# Substitutions in a minibinder against an Htaa domain-containing protein

The target is an Htaa domain-containing protein from Micrococcaceae, possibly a single domain of it.

Target sequence: MTTAAPLAEAPRAHGPVPAGGLLWAVHEGFVAYVSRLADGRVDVDGGAVLQPDGSILFPLAPDGPALHGTGAVHFTGHHGLLAVTLANPAALGTGGSAVLTIDDPFTPGERLAFARLGAPASGQAACYPVPTLTEEGADLFGGHYREGTPLAPLQIQIQTHSTIAPADQDARDD

Starting binder, a helical protein of 63 residues: MTEEEKEKYYEEMMKTPASIAPANIARIVKNYPEEEREEAYDKLLDEALEKFKEHKDEIDKDI

The target's site combines hydrophobic side chains (Leu37, Leu81, Leu82, Phe106, Phe141) with histidines (His78, His79), aspartates (Asp39, Asp104, Asp139) and accessible backbone. The binder meets it with its second and third helices.

All structures and binding outcomes here are predictions, and none has been measured. Each step alters the working design, meaning the best binder so far, and only improvements are carried forward.

## Lysine in place of Asn24, leucine in place of Ile59

Asn24, in helix 2, rests against target Phe106 and hydrogen-bonds to the backbone of target Asp139. Ile59, in helix 3, meets target His78. Lysine and leucine in their places — predicted call: far worse. The variant has no reliable placement on the target, and neither substitution can be blamed alone.

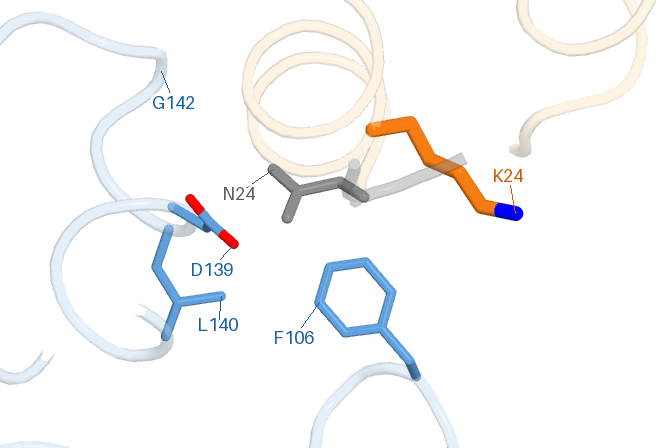
Lysine (orange) in place of Asn24 (gray), with target Phe106, Asp139, Leu140 and Gly142 (blue). The close-ups each come from a single predicted structure, whose polar contacts are dashed; the text counts only contacts that most of the models share.

## Lysine in place of Glu11, glutamate in place of Asp62

Glu11, in helix 1, has no lasting target contact. Asp62, in helix 3, touches target Leu37 and bonds to the Ala38 backbone, close to the like-charged Asp39. Following these substitutions, the complex is predicted to be far more stable, and the variant becomes the working design.

Lys11 also lacks a steady partner. Glu62 keeps target Leu37 and Ala38, adds His78 and bonds through its backbone to Arg36. Its extra length plausibly carries the charge clear of target Asp39. In helix 2, Ser19 now bonds to the backbone of target Gly142 and Ile20 lies against target Leu82 and Phe141, while Asn24 releases target Asp139.

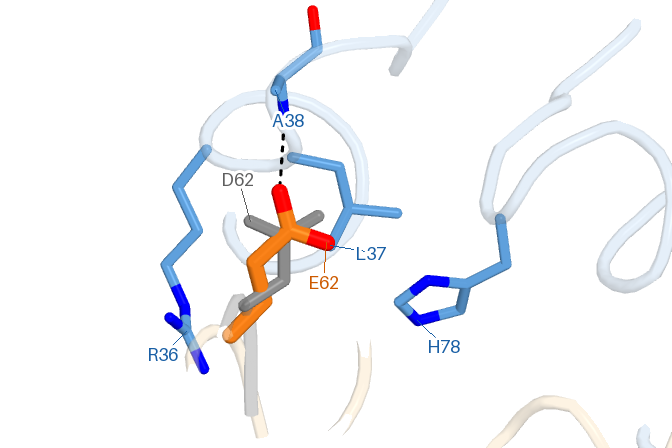
Glutamate in place of Asp62, with target Arg36, Leu37, Ala38 and His78.

## Glutamate in place of Ala21

Ala21, in helix 2, now sits against target Leu81, their backbones hydrogen-bonded. By the model's reckoning, the glutamate variant is a far weaker binder than the working design. Glu21 holds no steady contact, and the binder's Ser19 and Asn24 lose their bonds to target backbone. A long, charged side chain probably cannot fit so close.

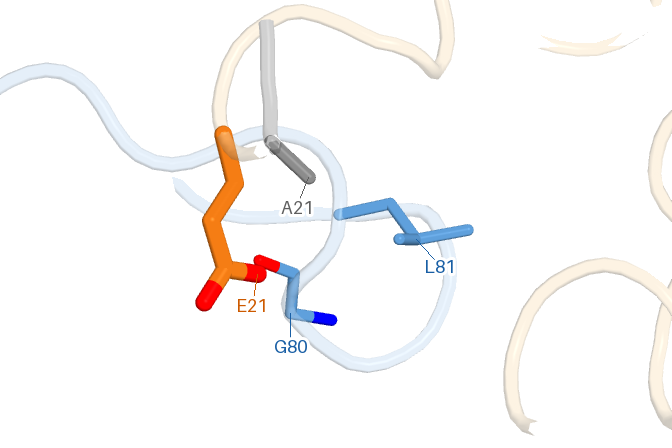
Glutamate in place of Ala21, with target Gly80 and Leu81.

## Histidine in place of Ala18, asparagine in place of Ala23

In helix 2, Ala18 leans on target Leu81, and Ala23 grazes target Asp139 and Gly142. Histidine and asparagine here — predicted call: far worse. Both make only glancing contact, and Ser19 loses its bond to target Gly142. Added bulk at either position may unseat the helix.

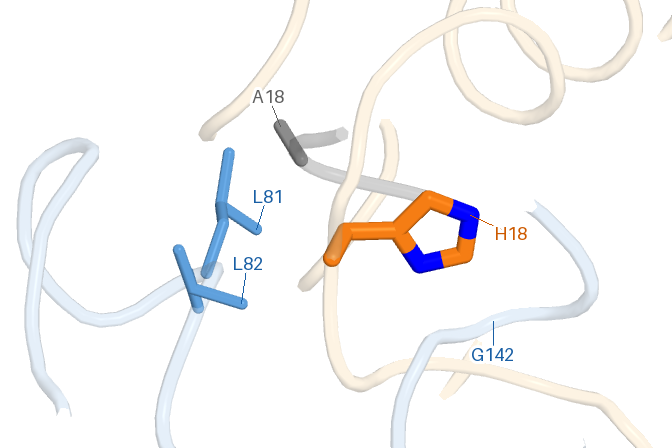
Histidine in place of Ala18, with target Leu81, Leu82 and Gly142.

## Lysine in place of Ala21, isoleucine in place of Ala23

Ala21 adjoins target Leu81, while Ala23 only skims the site. Following these substitutions, the modelled complex is far less stable. Lys21 turns to target Gly142, Ile23 finds no lasting partner, and Ile20 leaves target Leu82 and Phe141 for Leu81. The helix appears to shift to accommodate the larger residues.

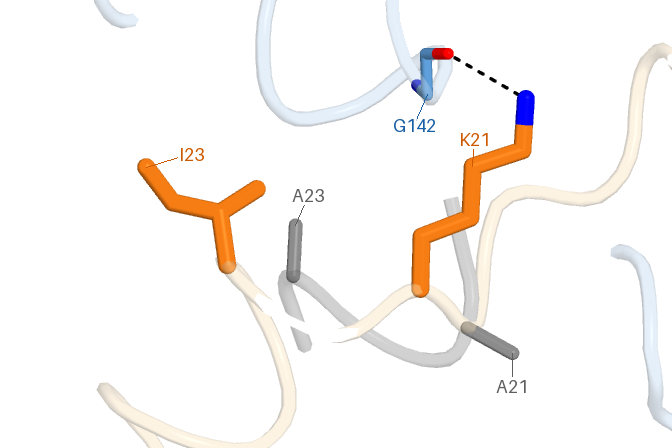
Lysine and isoleucine in place of Ala21 and Ala23, with target Gly142 and the old binder laid onto the new pose.

## Aspartate in place of Glu62

Glu62 contacts target Arg36, Leu37, Ala38 and His78. By the model's reckoning, the aspartate variant is a weaker binder. The shorter side chain loses target His78 and again lies near Asp39. Because the binder retains Lys11, this step isolates a benefit from glutamate, probably its reach.

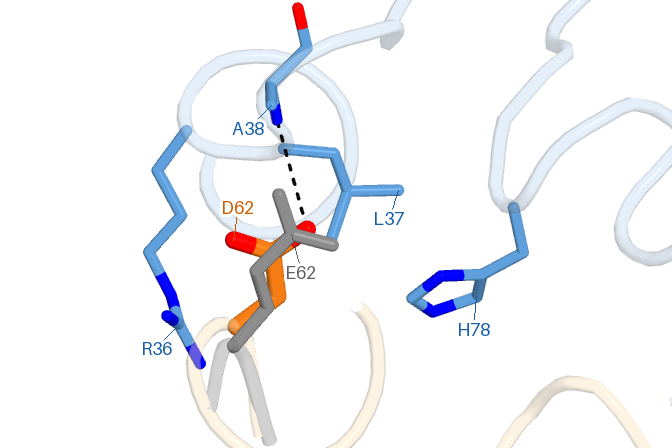
Aspartate in place of Glu62, with target Arg36, Leu37, Ala38 and His78.

## Alanine in place of Glu62

The same glutamate spans target Leu37 and His78 and bonds to the Ala38 backbone. Alanine here — predicted call: far worse. Ala62 merely brushes this patch, and distant Ile20 leaves target Leu82 and Phe141. A methyl group seems too small to anchor helix 3 and steady the binder.

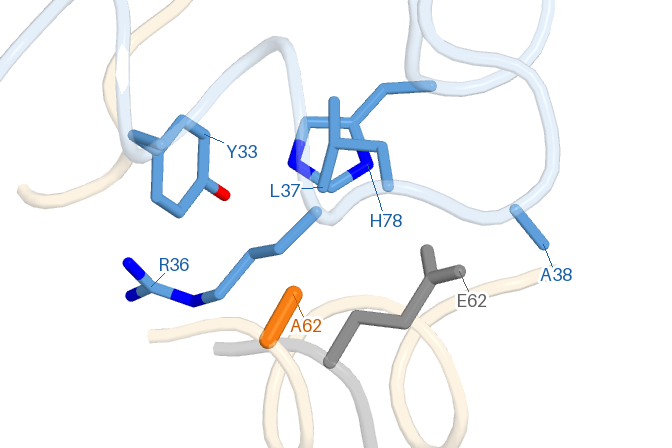
Alanine in place of Glu62, with target Tyr33, Arg36, Leu37, Ala38 and His78.

## Glutamate in place of Ala21, isoleucine in place of Ala48

Ala21 rests on target Leu81, which Ala48 of helix 3 scarcely reaches. Following these substitutions, the complex is predicted to be far less stable. Ile48 gains no firmer contact, while Glu21 lies on target Gly142, near the negative Asp139. Glutamate's earlier result alone could account for the loss.

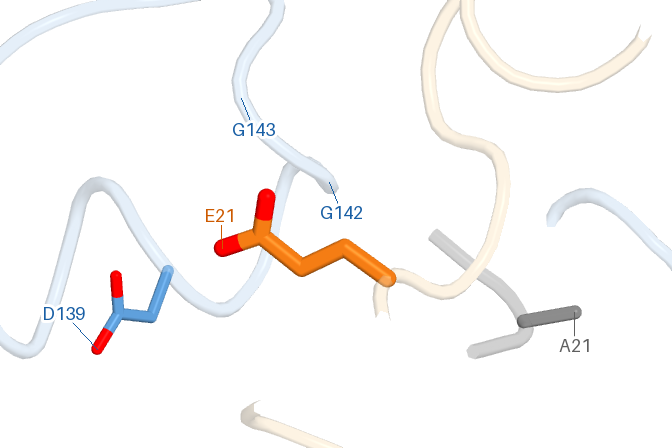
Glutamate in place of Ala21, with target Asp139, Gly142 and Gly143 and the old binder laid onto the new pose.

## Leucine in place of Phe52

Phe52, in helix 3, presses against target Leu81. By the model's reckoning, the leucine variant is a far weaker binder. Leu52 keeps that contact, but helix 2 rearranges its backbone bonds and Ile20 loses target Leu82 and Phe141. The broad ring may support the neighbouring helix.

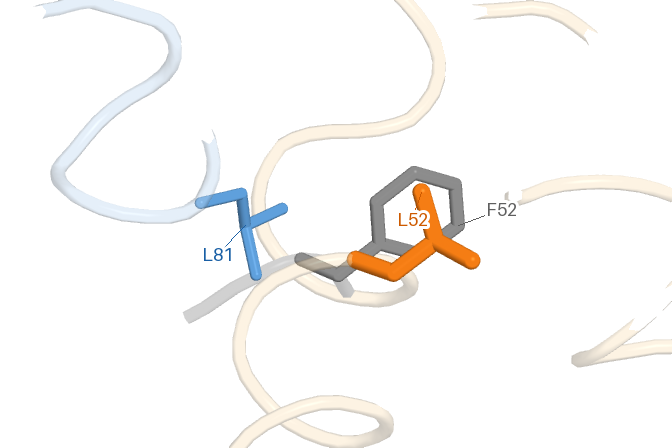
Leucine in place of Phe52, with target Leu81.

## Phenylalanine in place of Lys51, aspartate in place of Glu62

Lys51, in helix 3, lies along target His79 and Leu81 and bonds to the His79 backbone. Glu62 reaches target Leu37 and His78. Phenylalanine with aspartate — predicted call: far worse. No dependable pose emerges. Aspartate alone costs less, suggesting further harm from phenylalanine, whose ring cannot replace lysine's hydrogen bond.

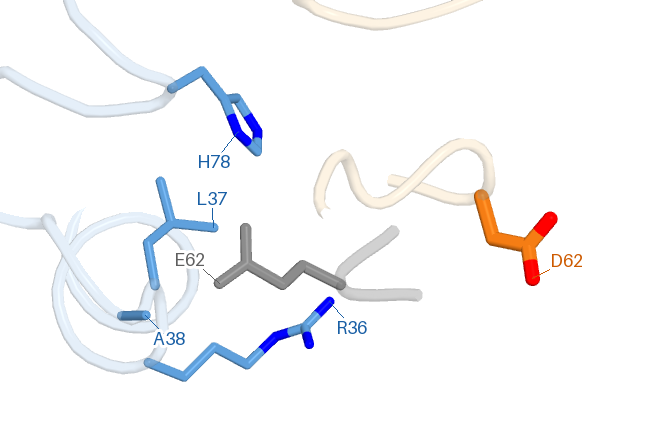
Aspartate in place of Glu62, laid onto the earlier pose, with target Arg36, Leu37, Ala38 and His78.

## Valine in place of Arg27

Arg27, in helix 2, forms a salt bridge with target Asp104 and lies against Phe106. Following the valine substitution, the computed complex is far less stable. Val27 touches target Pro105 and Phe106, but the bridge is gone, and the binder's Asn24, Ile28 and Asn31 lose their hold on that phenylalanine. The charge pair likely secures this loop.

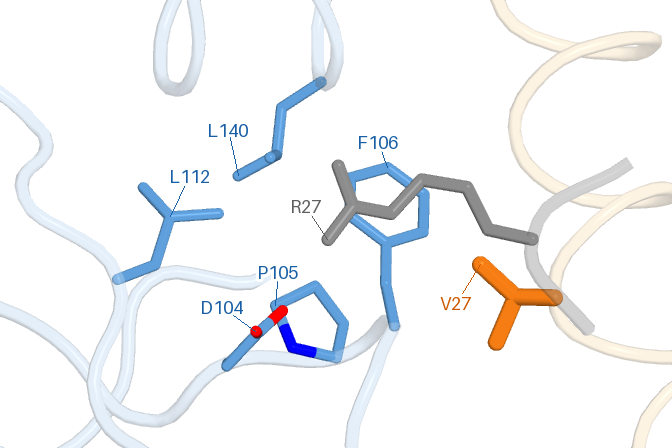
Valine in place of Arg27, with target Asp104, Pro105 and Phe106.

## Methionine in place of Arg27, asparagine in place of Ile59

Arg27 pairs with target Asp104, and Ile59 meets target His78. By the model's reckoning, this variant is a far weaker binder. Its placement is uncertain, so the lost charge and lost hydrophobic surface are only possible causes.

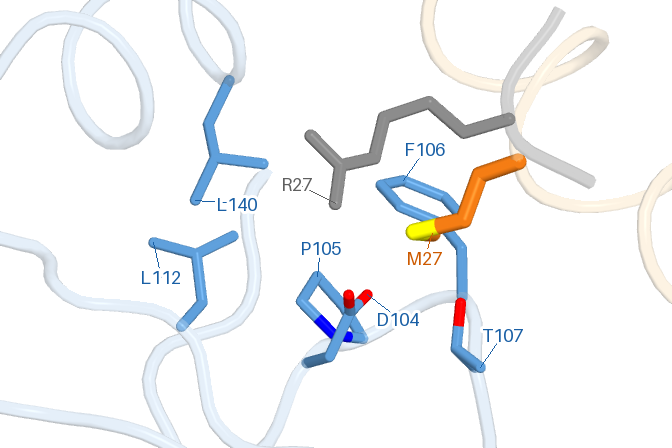
Methionine in place of Arg27, laid onto the earlier pose, with target Asp104, Pro105 and Phe106.

## Serine in place of Ala23

Ala23 makes only light contact with target Asp139 and Gly142. Serine here — predicted call: better. Ser23 hydrogen-bonds to the backbone of target Asp139, its hydroxyl apparently reaching a partner with little added bulk. It joins Lys11 and Glu62 in the working design.

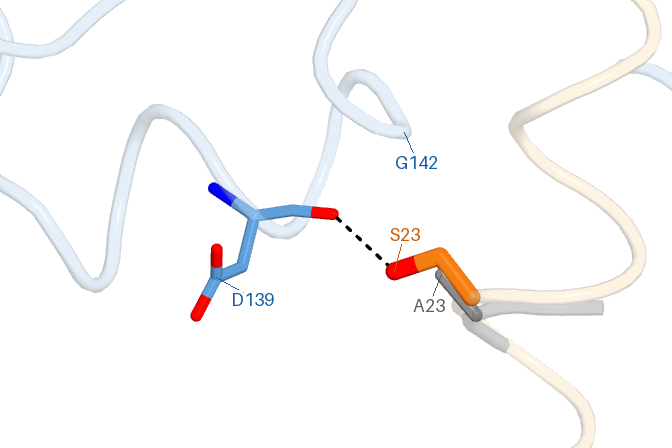
Serine in place of Ala23, with target Asp139 and Gly142.

## Threonine in place of Ser19, arginine in place of Ile28

In helix 2, Ser19 bonds to the backbone of target Gly142, and Ile28 touches target Phe106. Following these substitutions, the complex is expected to be far less stable. Arg28 keeps that contact, but Thr19 takes over target Leu82, Val84 and Phe141 from the binder's Ile20. The helix seems to slip, though neither substitution is tested alone.

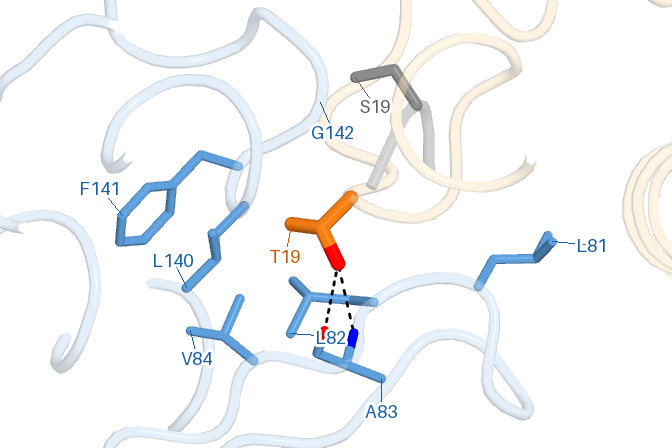
Threonine in place of Ser19, with target Leu82, Val84, Phe141 and Gly142 and the old binder laid onto the new pose.

## Lysine in place of Glu58

Glu58, in helix 3, hydrogen-bonds to target His79 and lies near the like-charged Asp39. By the model's reckoning, the lysine variant is a far weaker binder. Lys58 hardly reaches target His79, and Ile20 loses target Val84. The hydrogen bond apparently matters more than relief from repulsion.

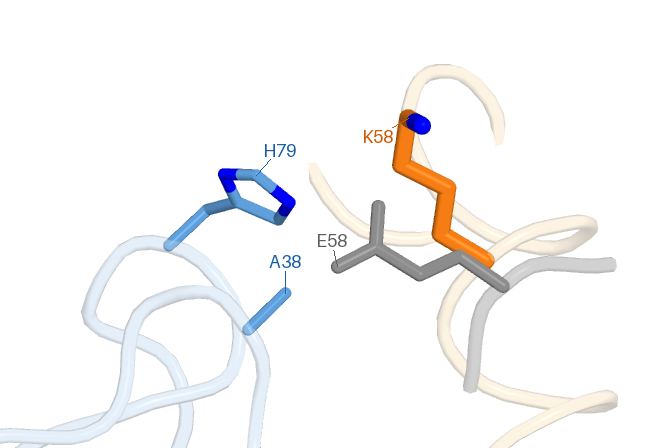
Lysine in place of Glu58, with target Ala38 and His79.

## Leucine in place of Asn31

Asn31, in helix 2, bonds to the backbone of target Phe106. Leucine here — predicted call: far worse. Leu31 only grazes target Phe106 and Pro108, and Glu62 no longer rests on target His78. Leucine is similar in size, so the missing amide is the likely cause.

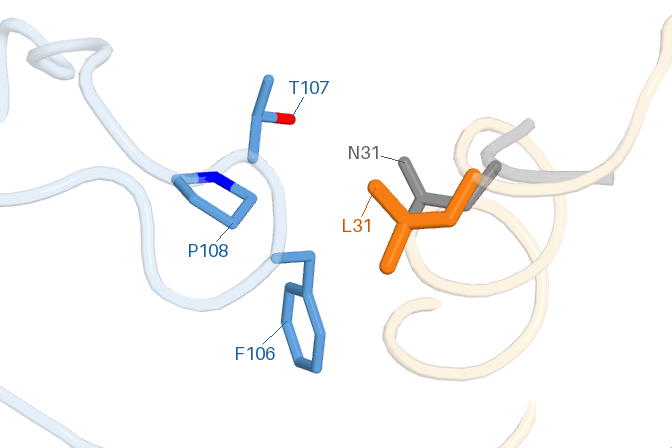
Leucine in place of Asn31, with target Phe106, Thr107 and Pro108.

## Leucine in place of Ala21, phenylalanine in place of Arg27

Ala21 fits against target Leu81, and Arg27 engages target Asp104 and Phe106. Following these substitutions, the modelled complex is far less stable. The binder cannot be placed with confidence; crowding and a lost salt bridge would each agree with earlier steps.

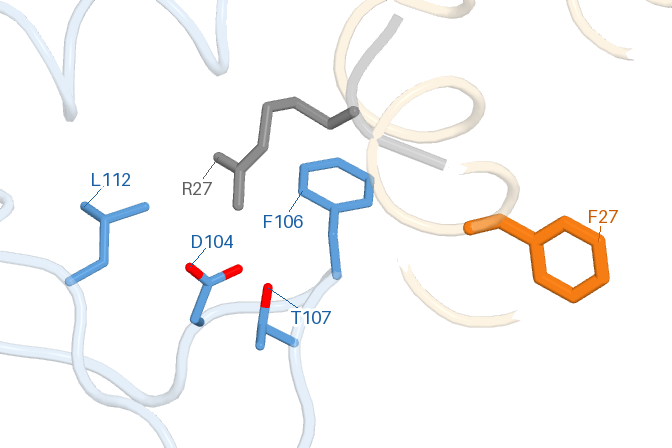
Phenylalanine in place of Arg27, laid onto the earlier pose, with target Asp104, Phe106, Thr107 and Leu112.

## Tyrosine in place of Asn24, glutamine in place of Ile28

Asn24 and Ile28 both touch target Phe106, and Asn24 also bonds to the backbone of target Ala83. By the model's reckoning, this variant is a far weaker binder. Both replacements still meet target Phe106, but the bonds to target Ala83 and Gly142 disappear, which may explain the decline.

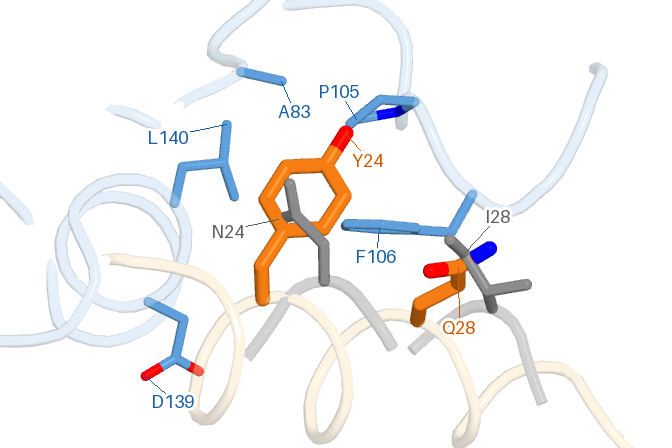
Tyrosine and glutamine in place of Asn24 and Ile28, with target Ala83, Phe106 and Asp139.

## Isoleucine in place of Asn24

Asn24, which links target Ala83 and Phe106, now changes alone. Isoleucine here — predicted call: far worse. Ile24 keeps target Phe106 but lacks the Ala83 bond, and the binder's Ser19 and Ala21 also lose their bonds to target backbone. The amide probably helps align the helix.

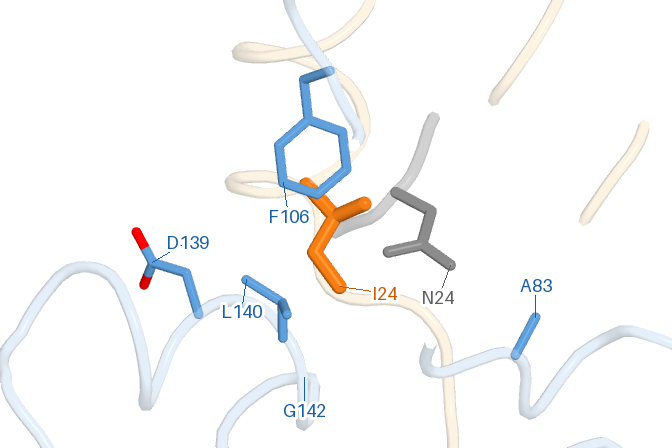
Isoleucine in place of Asn24, with target Ala83, Phe106 and Gly142.

## The final design

The best design carries lysine in place of Glu11, serine in place of Ala23 and glutamate in place of Asp62. It is predicted to bind far better than the starting binder, with a confidently modelled interface.

Final sequence: MTEEEKEKYYKEMMKTPASIAPSNIARIVKNYPEEEREEAYDKLLDEALEKFKEHKDEIDKEI

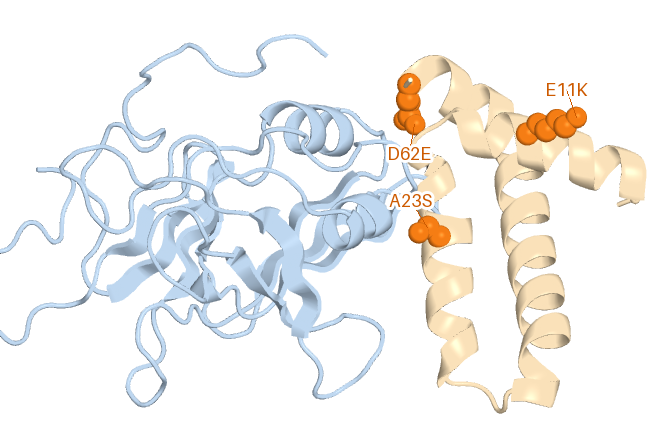
The final complex, with the target pale blue, the binder pale orange and the side chains that differ from the start as orange spheres.

## What this target wants

The predictions favor a helix 2 that lies close to the target, with small side chains at Ala18 and especially Ala21, and hydrophobic Ile20 against target Leu82, Val84 and Phe141. Compact polar residues (Ser19, Ser23, Asn24, Asn31) bond to target backbone, Arg27 pairs with target Asp104, and Ile28 meets target Phe106. The evidence for binder positions 18, 19 and 28 comes only from paired substitutions, and that for position 20 only from contacts.

On helix 3, they favor aromatic Phe52 on target Leu81, Lys51 and Glu58 as hydrogen-bond partners for target His79, and a glutamate at position 62 long enough to reach target His78. They argue against adding bulk at binder position 21, shortening residue 62, removing the charge at 27, reversing it at 58, or trading the asparagines' hydrogen bonds for hydrophobic surface.